User: The surface this nanobody covers is a mostly helical face of HypA, a hydrogenase maturation factor from a Chthoniobacterales bacterium.

Target: MHEFSIASGLIEKLLDFAEKNPDKKLVEVRVAIGEFTQIEEEQLRFCYESIISEMPIAGSTLTIEAVLGKVACPHCSYSGPPKYWEGVISGTPIATLECPRCGKAARASEGEECAIRSVRYTQPNEITELTR

Starting binder: QVQLQESGGGLVQAGGSLRLSCAVSGSLFRALPMDWYRQAPGKQRELVASLNPIGNTDYADSVKGRFTITRDNAKNTVYLQMNSLKPEDTAVYYCHATRFLFDPSGGADHYWGQGTQVTVSS

Predicted complex (target, then binder):
């Protein structure tokens, strides 16, 4: 499952961050996910939550910032939203790299993101004093 | 870096059992998809069993019902329990881990152990 692979890679990075911040508890990770990546948001969140359940980062929230696609056409200088192809079954449009103006292949200028934007930690809320 | 070390291979009579172990270095063990492959003399390496981080398993048809892949997260170890062994199971067995990149390319790094010999006599 593609979302499974993406979640595994994300979690690896977060465990590395957790090792560097052992006195803090991860609360939230914010990721940017571009429209051209074809990563399904709800499935990615499900994979994340399932994998972390018994790890030090359990209970953290995955917040996904969707990034709409944009294309830049090297042939006619169009810059803007991509052309969409409608899915036959799902009804969800599929962003393409076809230039909406001239019909030739364009480059993605936005919408290929798959990156951590930020992480948020809290300090431990409890301090246990053993001498009491 | 992920390092893998197999153990538990050896010579066994047909119908017997062996348990292979794969020790995995690093803090990432729980997040890694883990697999066992095997390579018989003169043949290509083939997938035997797989275990994803959520616990789903899959097996080659030739070993289904006889082999079981498991993991022990406390020991950073993956196991392959092999029952009802046949001479056709004779091969070098390799532990394999996949480390997926967090990027849209879907790229992955692949890590292999050195292998452990399993020989099943008739």
């Amino acid at each position: 499952m593609h979302e499974f692979s993406i979640a595994s890679g994300l979690i690896e990075k977060l465990l590395d961050f957790a090792e560097k911040n052992p006195d803090k508890k991860l609360v939230e990770v914010r990721v940017a996910i571009g429209e051209f990546t074809q990563i399904e948001e709800e499935q990615l969140r499900f994979c994340y939550e399932s994998i972390i359940s018994e790890m030090p980062i359990a209970g953290s929230t995955l917040t996904i910032e969707a990034v709409l696609g944009k294309v830049a056409c090297p042939h006619c200088s169009y810059s803007g939203p991509p052309k969409y192809w409608e899915g036959v079954i799902s009804g969800t449009p599929i962003a393409t790299l076809e230039c909406p103006r001239c019909g030739k292949a364009a480059r993605a200028s936005e919408g290929e993101e798959c990156a951590i934007r930020s992480v948020r930690y809290t300090q431990p809320n409890e301090i246990t004093e053993l001498t009491r | 870096q992920v390092q893998l070390q197999e153990s538990g291979g050896g010579l066994v009579q047909a119908g017997g059992s062996l348990r292979l172990s794969c020790a995995v270095s690093g803090s990432l063990f729980r997040a890694l998809p883990m697999d066992w492959y095997r390579q018989a003399p003169g043949k290509q390496r083939e997938l035997v069993a797989s275990l994803n981080p959520i616990g789903n398993t899959d097996y080659a048809d030739s070993v289904k019902g006889r082999f079981t892949i498991t993991r022990d997260n406390a020991k950073n170890t993956v196991y392959l329990q092999m029952n009802s062994l046949k001479p056709e199971d004779t091969a070098v067995y390799y532990c394999h881990a996949t480390r997926f990149l967090f990027d849209p390319s879907g790229g992955a790094d692949h890590y292999w152990g050195q292998g452990t010999q399993v020989t099943v006599s008739s």

Reply: All structures and outcomes here come from computation, not from measurement. Numbering is sequential along each chain, without antibody conventions.

User: True or false: with S27K+A31L, the binder no longer binds as well as the start.

Reply: False; it is predicted to bind better and becomes the current lead. In CDR1, Lys27 turns serine's hydrogen bond to target Glu19 into a salt bridge. Ala31 only grazed the target, whereas Leu31 reaches its Ile11, Glu12, Leu15 and Met55, plausibly filling a largely hydrophobic patch.

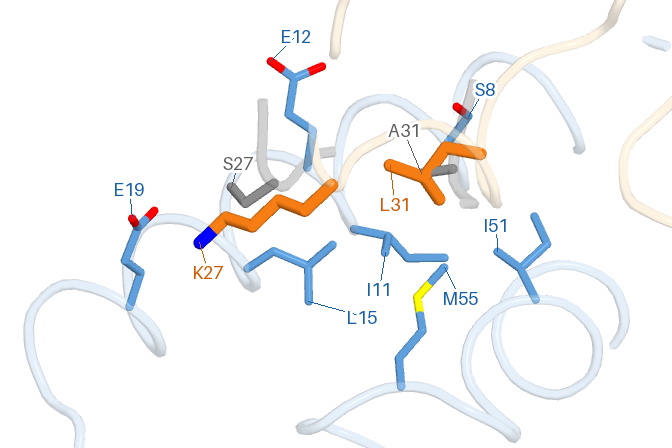
S27K+A31L near target Ile11, Leu15, Glu19 and Met55, with old side chains gray, new ones orange and target residues blue. The close-ups each come from a single predicted structure, whose polar contacts are dashed; only those that persist from model to model count as bonds in the text.

User: Is R99K beneficial, detrimental or neutral?

Reply: Strongly detrimental, by prediction. Like arginine, lysine at this CDR3 position forms a salt bridge with target Glu12. Binder Pro33 and Ile54 lose target Phe4, but the contacts don't explain so large a drop.

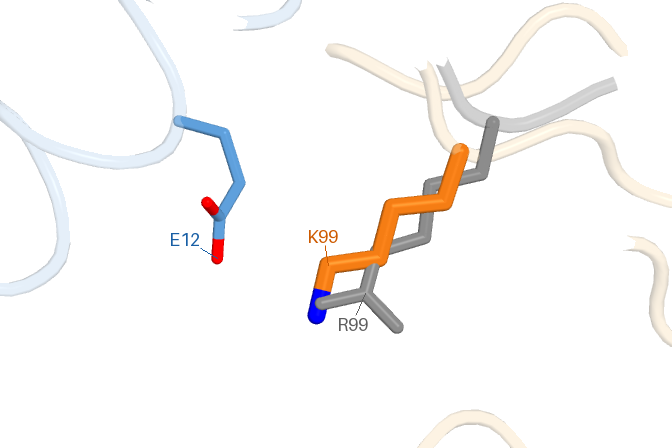
R99K beside target Glu12.

User: Would the L101Y+F102Y variant bind less well than the current lead?

Reply: Yes, far less well, the prediction says, with no reliable placement. Binder Leu101 only brushed the target, but Phe102 nestled among its Ile6, Leu10, Cys114 and Ile116. A hydroxyl may suit that greasy pocket poorly, though either swap could be responsible.

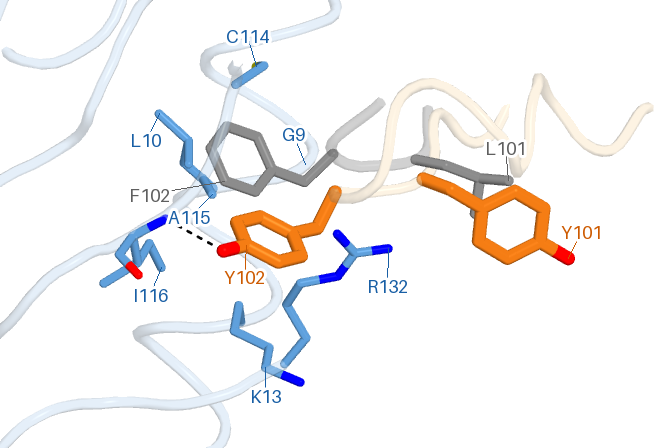
L101Y+F102Y with target Gly9, Leu10 and Ile116.

User: Could K27S+A108G boost binding?

Reply: No, predicted binding stays level. Binder position 108 makes no lasting contact either way, and Ser27 gives up the bridge to target Glu19. That suggests Leu31 supplied most of the earlier gain.

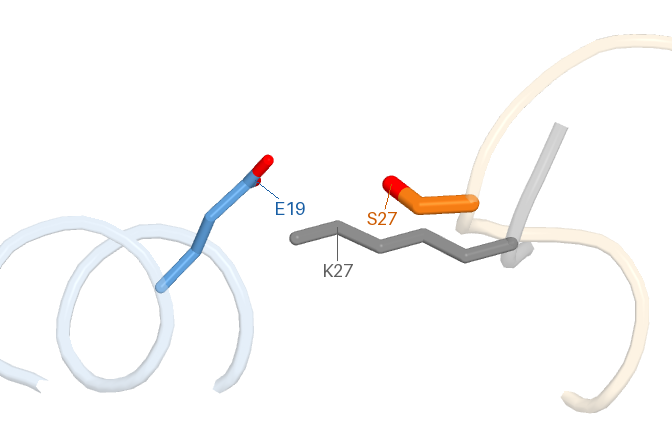
K27S beside target Glu19.

User: True or false: M34I+L101H weakens binding.

Reply: False; predicted binding improves, making this the current lead. Binder position 34 stays off the target, and His101, like leucine, only skims target Gly9. The benefit may be indirect: binder Leu31 gains a backbone hydrogen bond to target Ser8, and binder Ile54 reaches target Cys47.

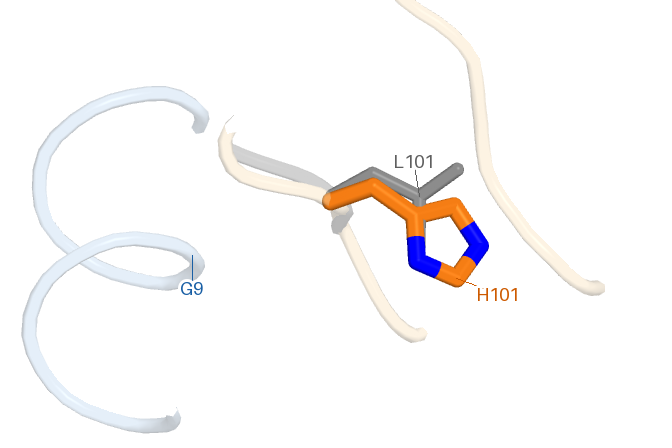
L101H beside target Gly9.

User: Which label fits L28D+L31I: beneficial, detrimental or neutral?

Reply: Detrimental, as modelled. Binder Leu28 lay against target Glu12, and aspartate puts a negative charge near both that residue and Asp16. Binder Ile31 also loses target Ile11. Repulsion and poorer packing could each contribute.

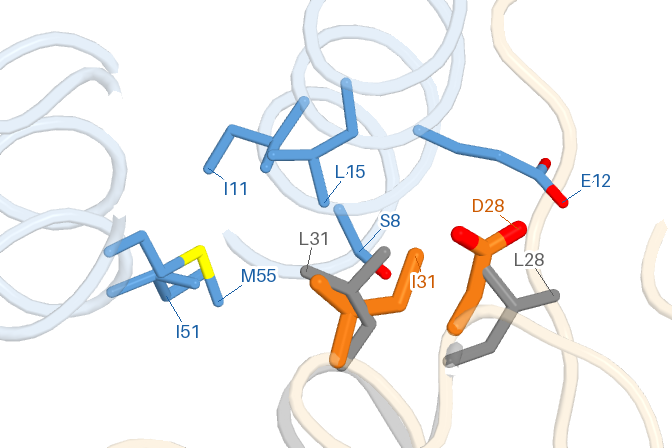
L28D+L31I with target Ile11, Glu12 and Met55.

User: Would P33I+F102A bind less well?

Reply: Yes, predicted binding falls sharply, and the binder's position becomes uncertain. Its Pro33 rested on target Phe4, while its Phe102 filled the pocket by target Leu10. Alanine would leave that pocket mostly empty, a likely but unisolated cause.

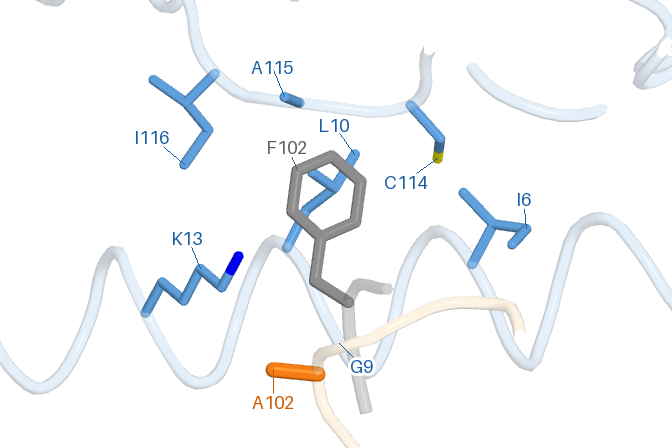
F102A amid target Ile6, Leu10, Cys114 and Ile116.

User: Could R30Q+R99G strengthen binding?

Reply: No, a large loss is predicted, with no dependable binding geometry. Binder Arg30 paired with target Glu54, and binder Arg99 with target Glu12. Removing both charges probably leaves those acids without partners.

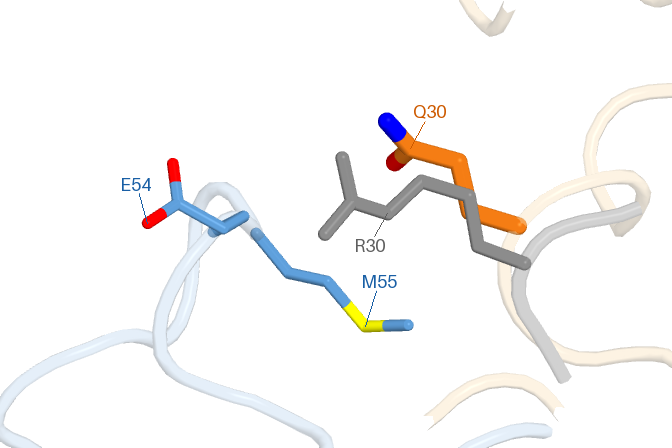
R30Q near target Glu54 and Met55.

User: True or false: with P33Q, the binder falls behind the current lead.

Reply: False; it is predicted to bind far better and becomes the current lead. Gln33 has less contact with target Phe4 than proline had. In CDR2, Asn52 takes over from Ile54 against Phe4, and Pro53 meets target Ile51. Replacing the rigid proline may let the loops settle better.

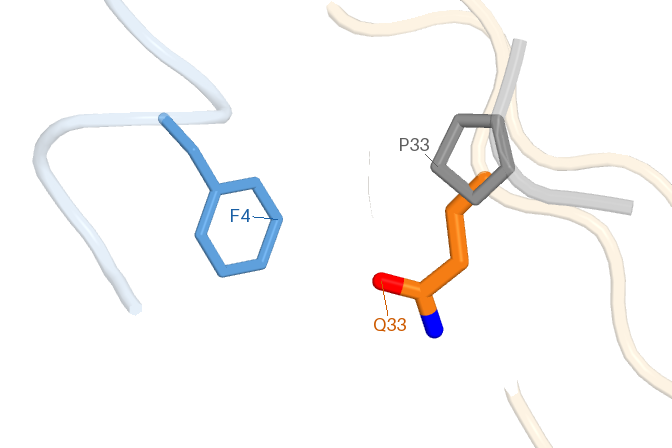
P33Q beside target Phe4.

User: How would you label L31N+P104S?

Reply: Strongly detrimental in the prediction, and the binder shifts. Its Asn31 hydrogen-bonds to target Ser5, abandoning leucine's contacts around Ile11 and Met55. Its Ser104 loses proline's hold on target Thr37 and Cys114. Two nonpolar supports go together, so neither alone can be blamed.

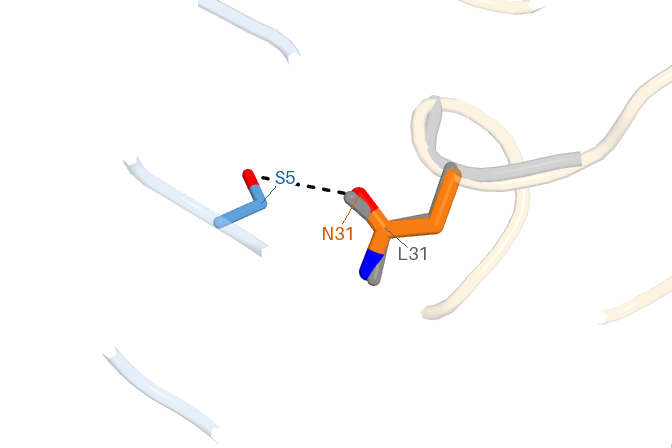
L31N near target Ser5, with the old binder laid onto the new pose.

User: Would K27R+L28F bind less well?

Reply: No, about as well, by prediction. Binder Arg27 bridges target Asp16 as well as Glu19, and binder Phe28 extends beyond target Glu12 to Leu15 and Glu19. Extra contacts here apparently add little, so the current lead stays.

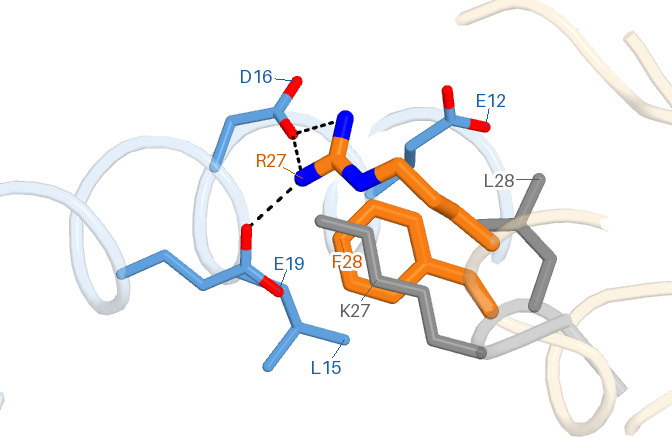
K27R+L28F with target Glu12, Leu15, Asp16 and Glu19.

User: Could R30K boost binding?

Reply: No, it is expected to stay level. Binder Lys30 leans on target Met55 as arginine does, so either long side chain seems adequate.

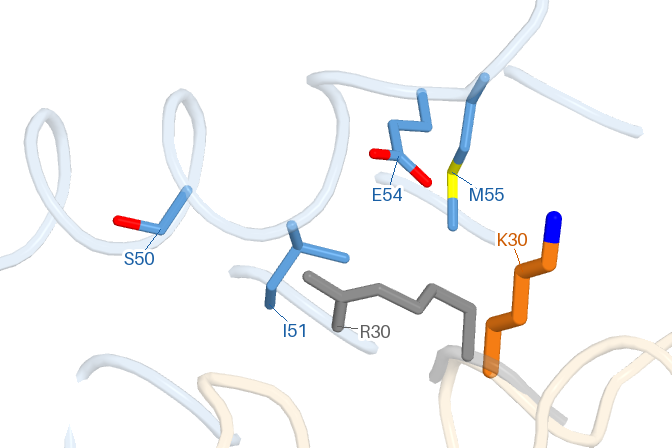
R30K near target Glu54 and Met55.

User: True or false: R99S+P104K binds less well than the current lead.

Reply: True, predicted binding drops. Binder Ser99 loses the salt bridge to target Glu12. Binder Lys104 trades target Thr37 and Cys114 for a bridge to Glu112, which apparently cannot make up the combined losses.

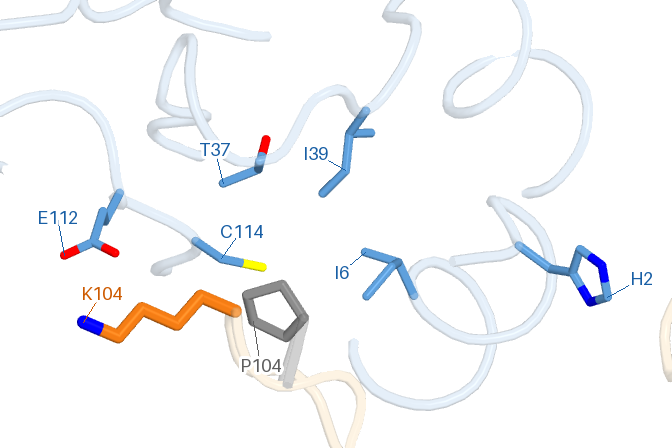
P104K near target Thr37, Glu112 and Cys114.

User: Is L28T+I54V beneficial, detrimental or neutral?

Reply: Neutral, as computed. Binder Thr28 still meets target Glu12, and the smaller Val54 keeps target Cys47 and Ile51 while releasing Ser50. Both positions seem to tolerate trimming.

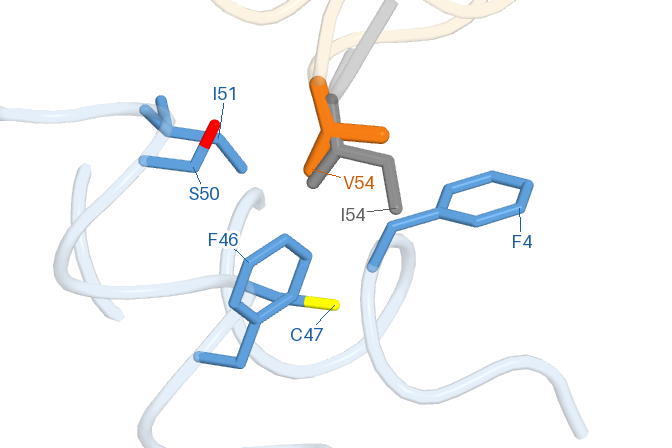
I54V near target Cys47, Ser50 and Ile51.

User: Would the F100L variant bind less well?

Reply: Yes, predicted binding is far weaker. In CDR3, Phe100 spans target Phe4, Ser5 and Ser8, while leucine keeps only Ser5. A broad, flat ring probably covers this stretch of helix better.

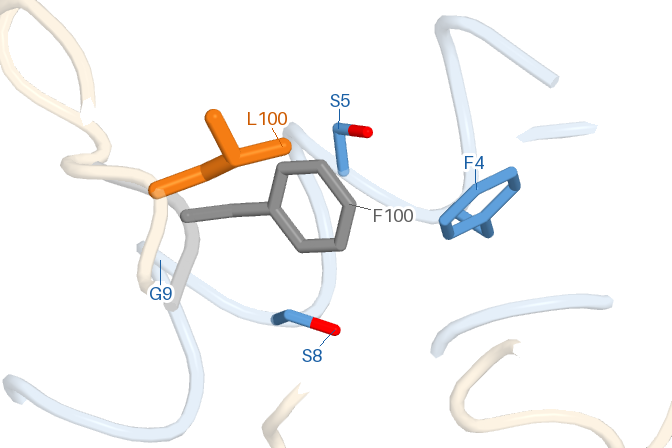
F100L with target Phe4, Ser5 and Ser8.

User: Could I54L improve binding?

Reply: No, predicted binding holds steady. Binder Leu54 exchanges target Ser50 for Phe4 and retains Cys47 and Ile51, suggesting that nonpolar character matters more than exact shape.

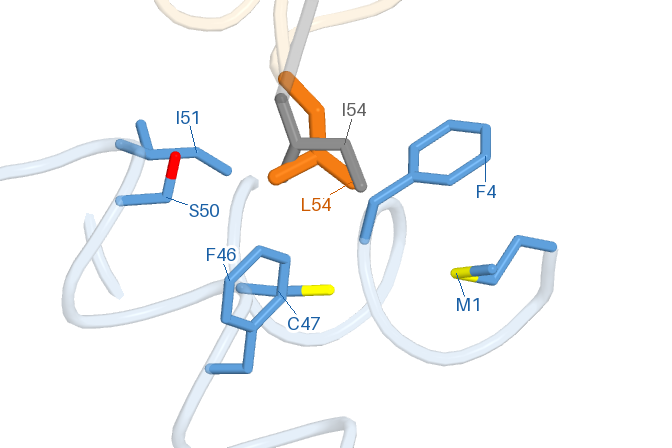
I54L with target Phe4, Cys47 and Ile51.

User: True or false: Q33I+P104F weakens binding.

Reply: True, according to the prediction. Binder Ile33 presses more closely on target Phe4 than glutamine did, but binder Phe104 keeps only target Thr37, losing Cys114. Binder Phe100 also slips off target Ser8. Either swap may disturb the fit.

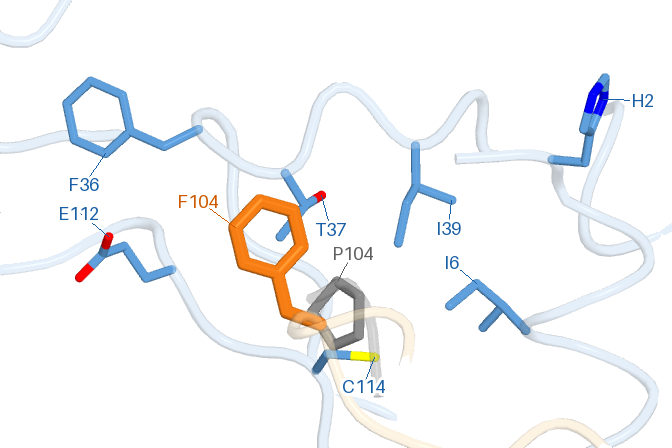
P104F near target Thr37 and Cys114.

User: What label does R30K+F100I get?

Reply: Strongly detrimental, as predicted. Binder Lys30 keeps target Met55, but binder Ile100 loses target Phe4 and Ser8, holding only Ser5. Since R30K alone was neutral, the missing ring is the likely cause.

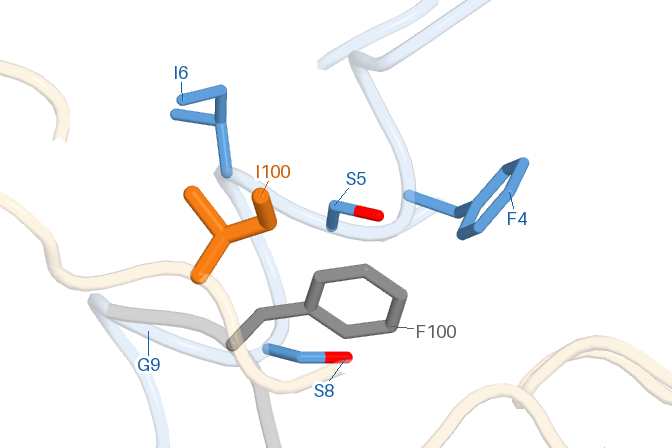
F100I with target Phe4, Ser5 and Ser8.

User: Which design is best overall, and what does this target want?

Reply: The best carries S27K+A31L+P33Q+M34I+L101H. It is predicted to bind far better than the start, with a confidently modelled interface.

Final binder: QVQLQESGGGLVQAGGSLRLSCAVSGKLFRLLQIDWYRQAPGKQRELVASLNPIGNTDYADSVKGRFTITRDNAKNTVYLQMNSLKPEDTAVYYCHATRFHFDPSGGADHYWGQGTQVTVSS

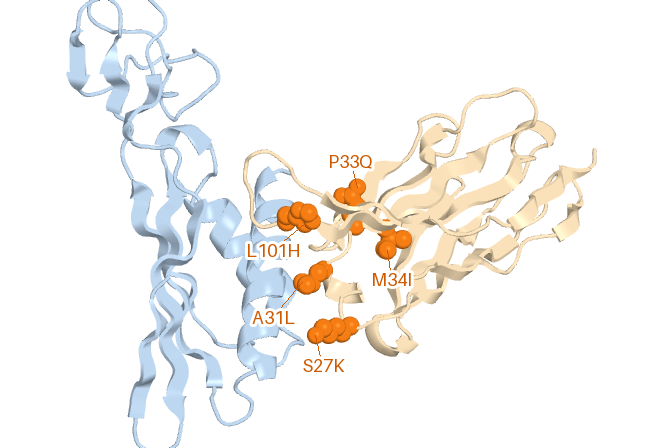
The whole final complex, with the target pale blue, the binder pale orange and side chains that differ from the start as orange spheres.

The predictions favor a CDR3 with Phe100 over target Phe4, Ser5 and Ser8, and Arg99 paired with target Glu12. Aliphatic replacements at 100 and lysine at 99 fare badly. They also favor keeping binder Phe102 in the pocket around target Leu10 and Ile116, and Pro104 against target Thr37 and Cys114, although those two were only changed alongside other positions.

In CDR1, they favor Leu31 against target Ile11 and Met55, and glutamine over proline at 33. Ile34 and His101 help as a pair, with little direct contact. Binder position 54 accepts isoleucine, leucine or valine against target Cys47 and Ile51. Binder positions 27, 28 and 30 allow some variety, but a negative charge at 28, facing target Glu12 and Asp16, is best avoided.